Researcher: The target is a four helix bundle protein from Bacillales: MKEFQVRDFRKLLVYQKAMEWYGEISDIVKKLPWEEKDGIGKQIRRSSSSVSANLAEGNGQYYKQKDISFINNALGSAAETQMWLDALLQGGYIDQATHANLDEKAIEIRKMLVAMMKKIKNEIEEKKNIA

The starting design is an 81-residue minibinder: MSEARRRLSRRLVERMLEYAFFDALGAGISADDPDGAIAFARRKAERLQRWLARQTGRRPAPLPFDWIRELLERIAREVYG

Computed backbone of the complex, before any changes:
Amino acid sequence: MKEFQVRDFRKLLVYQKAMEWYGEISDIVKKLPWEEKDGIGKQIRRSSSSVSANLAEGNGQYYKQKDISFINNALGSAAETQMWLDALLQGGYIDQATHANLDEKAIEIRKMLVAMMKKIKNEIEEKKNIA
Amino acid sequence: MSEARRRLSRRLVERMLEYAFFDALGAGISADDPDGAIAFARRKAERLQRWLARQTGRRPAPLPFDWIRELLERIAREVYG
């Protein structure tokens, strides 16, 4: 029965990419000097994990409008993480190759989030036109 | 001695403003007030710059209004259409 299908956010490609990205960032934080682990390291670990957390919570929402809100929060967390990556690069804690790899993954994740948001907005608008 | 310490990079500050803009929208500030969203993002970016400048030993970068407006208008078009 198609109406009884359980949504599993773990099957979302963007969620899988966000979790992999978080794992790479977590590994970098473990290698930071002590003084940076409690500063920028704490911030980037929190912001990077929030991307996947918002996807999980938004995917479970009954109302599509709340899905958009959680996707917007995920976009903010991804941008915040890019800010912390730039700070780590500028501080000399990661090299250019590491920064480029993680930043490119953030851009890919953000593009997927924008596409999801636009799809949901189109679905909402289509329902208004049918009423 | 005025330029002995390097500023926070433009790229970093752009990410900071992007983050601050999405944060304003999540708080509901910008839905009908784009100038309010710009002001919110600028204030948040100023606070973050002060904190990060102290953490890194660098100086805050300038936040010209026209640059912020242009950046945030671009982000809004790309994300929200």

Where do they meet?

Modeller: Along the target's helices. The binder's first helix lies across target Leu75, Gly76, Ala79, Met83 and Ala87, flanked by salt bridges. Its second helix covers target Ile40 and Trp84, its third reaches Asn72, Val114 and Met117, and its loops hydrogen-bond to target Gln90. All structures and binding outcomes here are computed, not measured.

Researcher: Binder Leu12 rests on target Met83, Asp86 and Ala87, and binder Val79 on target Val114. Is the mutant with Leu12→Tyr and Val79→Ala predicted to bind more strongly than the start?

Modeller: No, far more weakly. It has no reliable bound structure, so contacts cannot show which mutation is responsible.

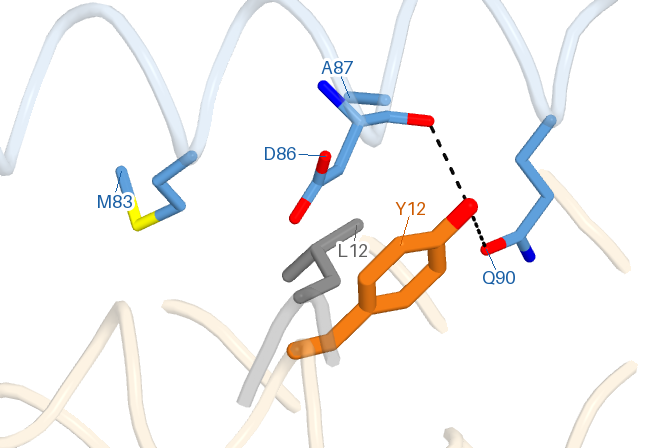
Leu12→Tyr beside target Met83, Asp86, Ala87 and Gln90, with the old side chain gray, the new one orange and target residues blue. Here and below, any dashes link polar atoms that lie close in one sampled model; some don't hold up in repeat predictions, and the text doesn't count them.

Researcher: Would Leu12→Phe alone, on that same patch, make predicted binding worse or better?

Modeller: Much worse. Phenylalanine touches the same residues, but binder Arg7 and Ser9 lose their backbone hydrogen bonds to target Gln90, and binder Arg11 stops packing against target Asp86. The larger ring probably displaces the neighbouring loop.

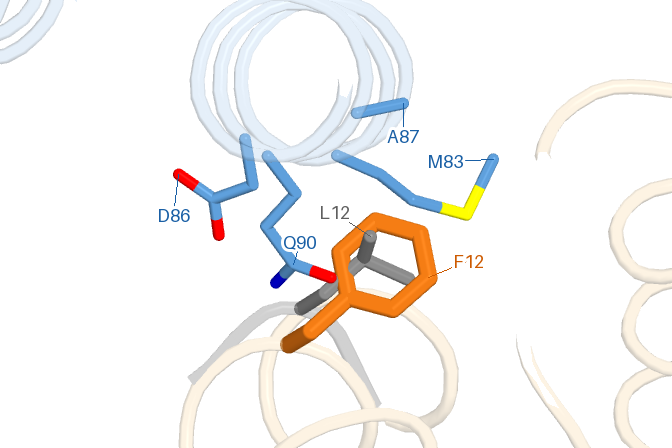
Leu12→Phe beside target Met83, Asp86, Ala87 and Gln90.

Researcher: Binder Gly26 only grazes target Asn72 and Asn73. Is the Gly26→Arg version a better binder than the start?

Modeller: Yes, it is predicted to be better, and becomes the best design so far. Arg26 lies against target Asn73, and binder Tyr80 gains packing with target Asn72. A long, polar side chain plausibly covers surface that glycine cannot reach.

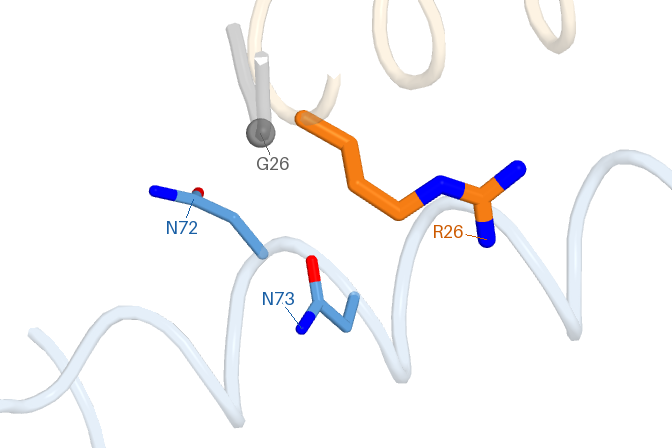
Gly26→Arg beside target Asn72 and Asn73.

Researcher: Binder Leu8 just brushes target Gln90, while binder Leu12 occupies the target's Met83 patch. Does adding Leu8→Gly and Leu12→Tyr weaken binding?

Modeller: Yes, the prediction is far weaker, with no trustworthy placement on the target. A floppier loop or a crowding ring could be responsible, but the two effects cannot be separated.

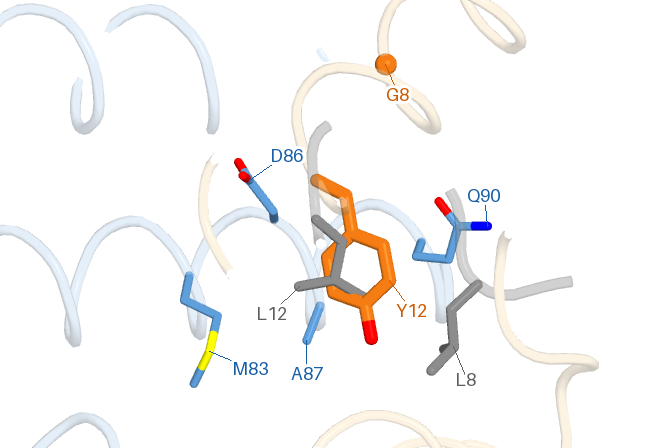
Leu8→Gly and Leu12→Tyr with target Met83, Asp86, Ala87 and Gln90.

Researcher: Binder Ser9 hydrogen-bonds to target Gln90, and binder Tyr19 covers target Ala79, Glu80 and Met83. Is Ser9→Pro with Tyr19→Phe stronger than the best design so far?

Modeller: No, it is modelled as weaker. Phe19 keeps those contacts, but Pro9 touches Gln90 without hydrogen bonding, and binder Leu52 leaves target Trp84. Proline's lack of a hydroxyl and backbone NH may matter, though either mutation could contribute.

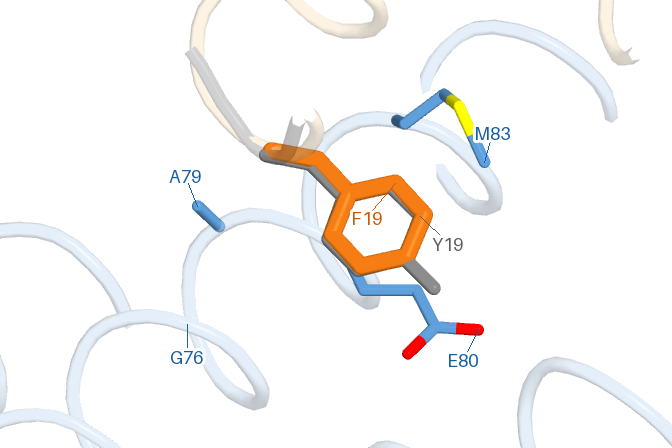
Tyr19→Phe beside target Gly76, Ala79, Glu80 and Met83.

Researcher: Binder Arg58 leans on target Gln90. Would Arg58→Lys, together with Leu12→Phe on the target's Met83 patch, make binding worse or better?

Modeller: Far worse, by prediction. Lys58 hydrogen-bonds to Gln90 and Phe12 now reaches it too, but packing is lost between binder Arg11 and target Asp86, and between binder Leu52 and target Ile40. Phe12 is damaging alone, so lysine's effect is unclear.

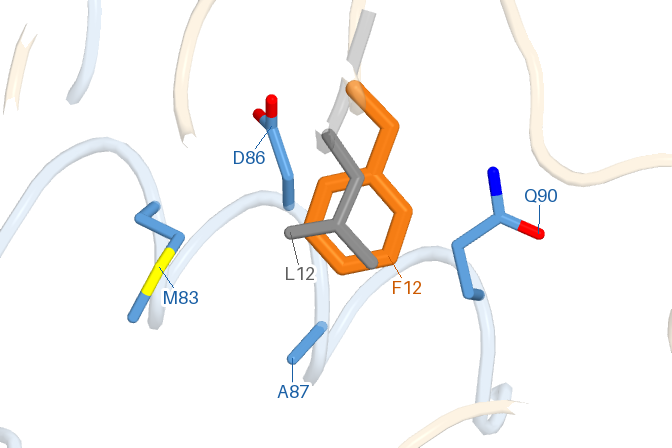
Leu12→Phe in the double mutant, with target Met83, Asp86, Ala87 and Gln90.

Researcher: Tyr19→Val removes the ring over target Ala79, Glu80 and Met83, while Leu71→Phe alters a third-helix residue with no lasting target contact. Is this the better binder?

Modeller: No, it is expected to be poorer. Val19 loses Ala79, although binder Glu18 picks it up, and Phe71 remains off the interface. Valine may be too short, or Phe71 may disturb the fold.

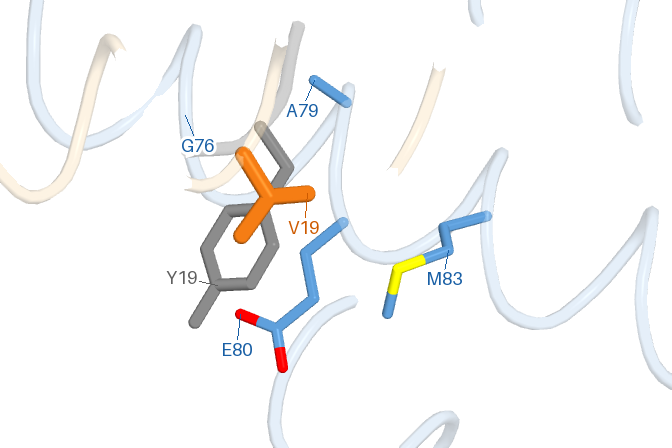
Tyr19→Val beside target Gly76, Ala79, Glu80 and Met83.

Researcher: Binder Met16 touches target Met83, and binder Trp51 spans target Gly39, Ile40 and Trp84. Do Met16→Tyr and Trp51→Met weaken binding?

Modeller: Yes, predicted binding falls sharply, and no dependable complex emerges. Both mutations reshape hydrophobic contacts, so either might spoil the fit.

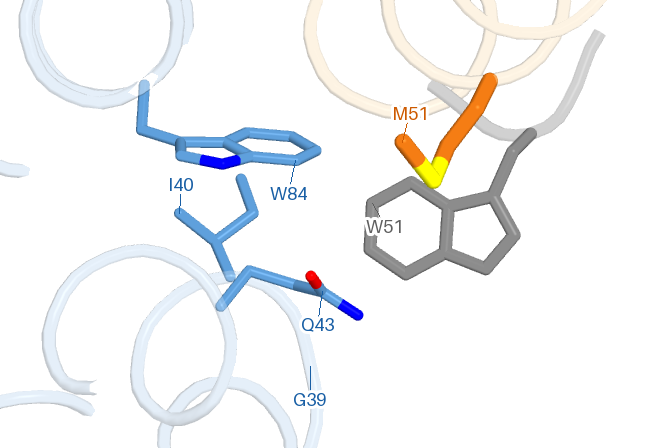
Trp51→Met beside target Gly39, Ile40, Gln43 and Trp84.

Researcher: Binder Tyr80 hydrogen-bonds to target Asn72 and nestles against it and Met117. Is the Tyr80→Phe mutant stronger?

Modeller: No, it is computed to be far weaker. Phe80 loses those contacts and only skims target Lys121. Since only the hydroxyl is removed, its hydrogen bond probably holds the ring in place.

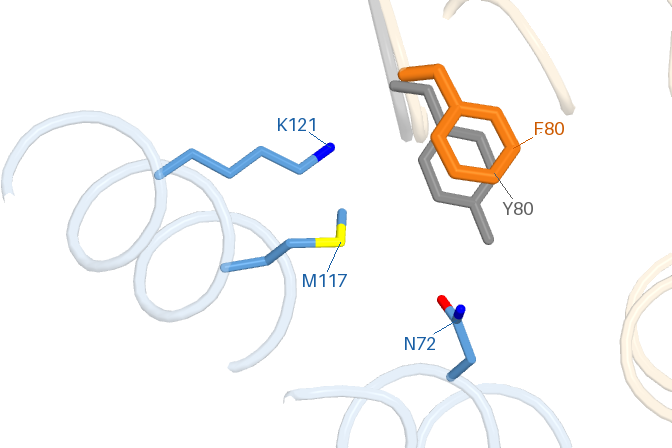
Tyr80→Phe with target Asn72, Met117 and Lys121.

Researcher: Would Tyr80→Ile, at that same contact with target Asn72 and Met117, be worse or better?

Modeller: Much worse in the prediction. Ile80 scarcely reaches target Lys121. Binder Arg26 gains hydrogen bonds to target Ser77 and the Asn73 backbone, and packing against Gly76, but these apparently cannot replace tyrosine's anchoring.

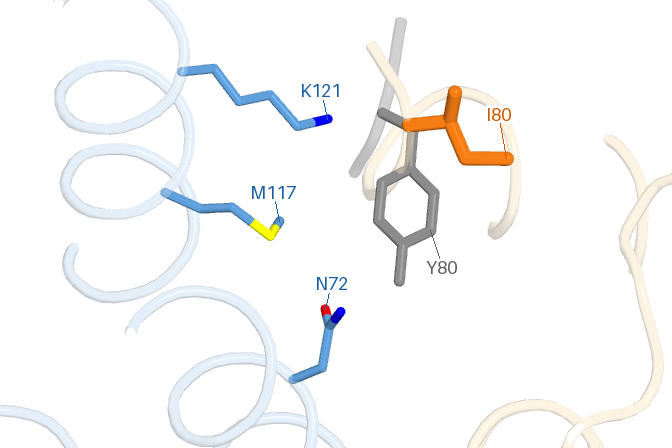
Tyr80→Ile with target Asn72, Met117 and Lys121.

Researcher: Gln55, on the binder's second helix, makes only glancing contact with target Glu36 and Gly39. Does Gln55→Arg weaken binding?

Modeller: No, predicted binding is in fact stronger. Arg55 forms a salt bridge with target Glu36, so its reach and positive charge probably suit this acidic edge. It joins Arg26 in the best design so far.

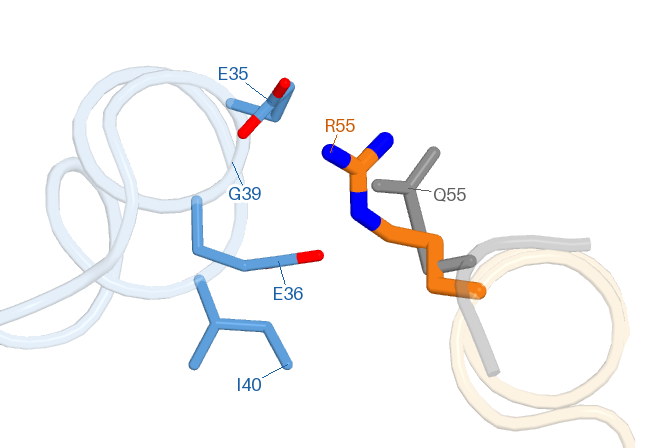
Gln55→Arg beside target Glu35, Glu36, Gly39 and Ile40.

Researcher: Tyr19→Thr and Trp51→Met remove the rings over target Ala79, Glu80 and Met83, and over Gly39, Ile40 and Trp84, respectively. Is this mutant stronger than that design?

Modeller: No, it is modelled as weaker. Thr19 retains only Glu80 and Met51 only Trp84. Binder Glu18 gains target Ala79, while binder Val79 loses target Val114. Reduced coverage is a likely cause, though neither mutation is isolated.

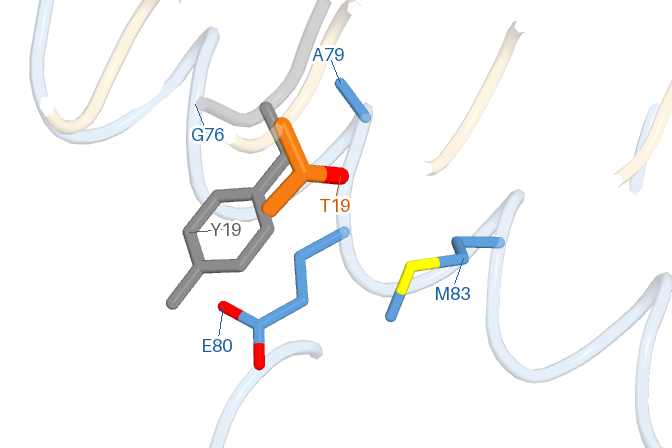
Tyr19→Thr beside target Gly76, Ala79, Glu80 and Met83.

Researcher: The binder's loop residue Leu8 hardly meets target Gln90. Would Leu8→Gln make binding worse or better?

Modeller: Far worse, as computed. Gln8 settles against target Leu89, and binder Arg15 pairs with target Asp86. However, target Gln90 loses its backbone bond from binder Ser9 and its packing with binder Arg58, and the binder's Arg55 salt bridge breaks. Leucine may help position the loop.

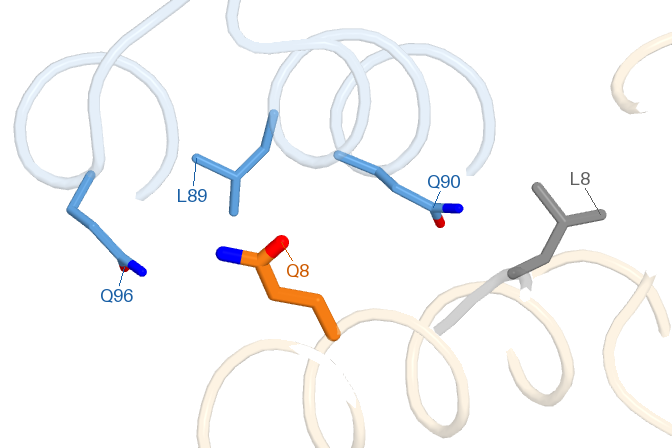
Leu8→Gln, with the old binder overlaid on the new pose, near target Leu89, Gln90 and Gln96.

Researcher: Leu48, on the binder's second helix, contacts target Met83. Is the Leu48→Met version a better binder?

Modeller: No, they are predicted to be on par, so leucine stays. Met48 keeps that contact, plausibly because it is similarly sized and hydrophobic. Binder Tyr19 trades target Met83 for Gly76, and binder Arg11 loses its salt bridge to target Asp86.

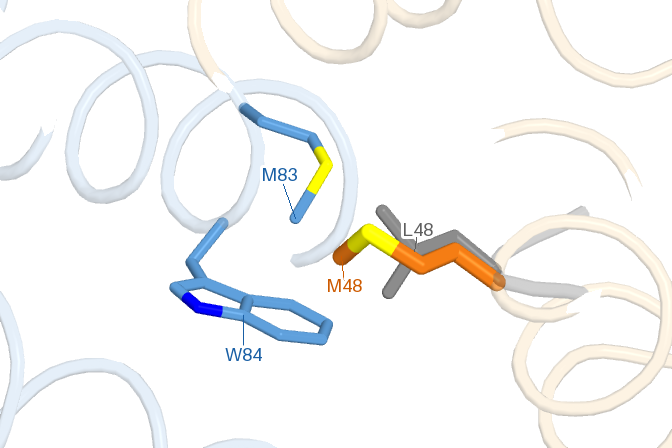
Leu48→Met beside target Met83 and Trp84.

Researcher: Does Leu8→Ala, trimming the side chain that brushes target Gln90, weaken binding?

Modeller: Yes, it is expected to be far weaker. Ala8 makes no persistent contact, and binder Ser9 again loses its backbone bond to Gln90. Glutamine shares that loss, supporting a role for leucine in shaping the loop.

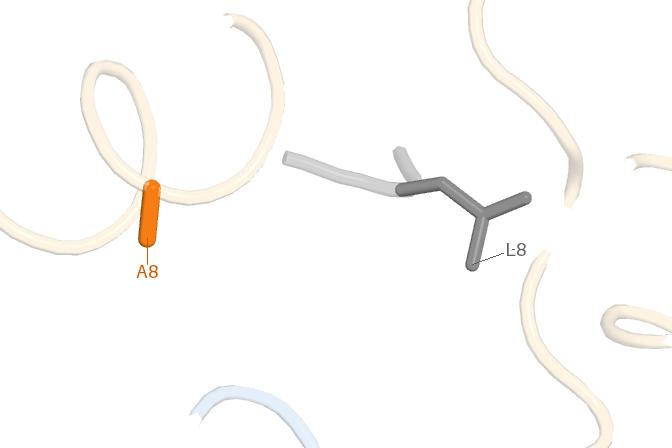
Leu8→Ala, with the old binder overlaid on the new pose and no target residue near enough to draw.

Researcher: Binder Val79 sits against target Val114. Is Val79→Ala alone stronger than the best design so far?

Modeller: No, it is predicted to be much weaker. Ala79 only grazes target Val114 and Met117, and target Asp86 exchanges binder Arg11 for Arg15. Alanine seems too small to seat the third helix on this hydrophobic patch.

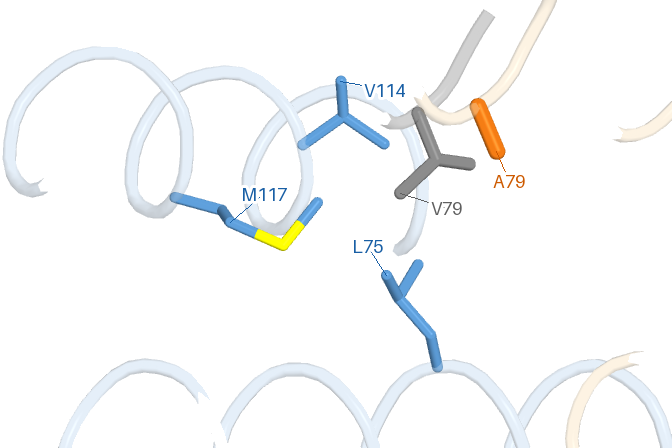
Val79→Ala with target Leu75, Val114 and Met117.

Researcher: Binder Leu25 and Phe65, on the first and third helices, have no consistent target contact. Would Leu25→Val with Phe65→Leu be worse or better?

Modeller: Better, by prediction, and both are kept. Val25 packs against target Asn72, while Leu65 remains off the interface. The new contact or altered packing within the binder could explain the gain, so neither mutation alone gets the credit.

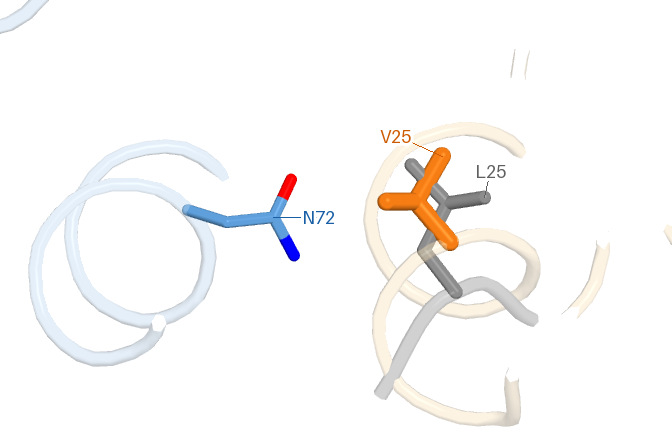
Leu25→Val beside target Asn72.

Researcher: Which design is best overall?

Modeller: The one carrying Leu25→Val, Gly26→Arg, Gln55→Arg and Phe65→Leu, predicted to bind far better than the start: MSEARRRLSRRLVERMLEYAFFDAVRAGISADDPDGAIAFARRKAERLQRWLARRTGRRPAPLPLDWIRELLERIAREVYG

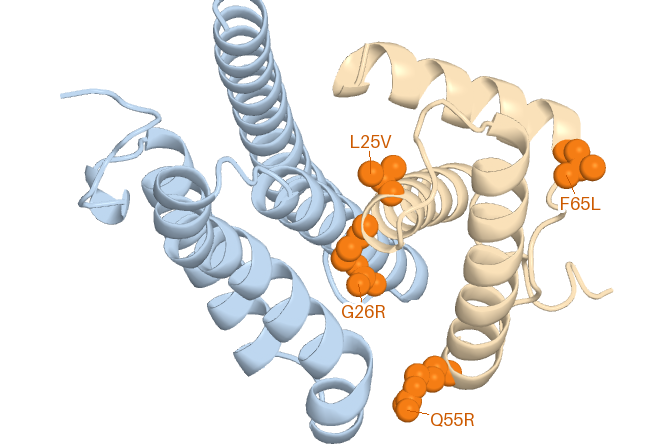
The final complex, with the target pale blue, the binder pale orange and the mutated side chains as orange spheres.

Researcher: What does this target want from a binder?

Modeller: The predictions favor a closely fitted hydrophobic centre: binder Leu12, Met16 and Leu48 around target Met83, with methionine tolerated at 48, and binder Phe22 over target Leu75, Gly76 and Ala79. They also favor keeping binder Tyr19 and Trp51, though that evidence comes from double mutants. The binder's end needs Val79's bulk against target Val114 and Tyr80's hydroxyl for target Asn72. Binder Arg11, Arg15 and Glu18 complement the charges of target Asp86, Asp103 and Arg110.

At the edges, the predictions favor arginine at binder positions 26 and 55, although the salt bridge to target Glu36 does not persist in the final complex, and binder Val25 paired with Leu65. They argue against an aromatic ring at binder position 12, alanine at 79, losing the hydroxyl at 80, and replacing Leu8, which has little target contact itself but appears to hold the loop against target Gln90.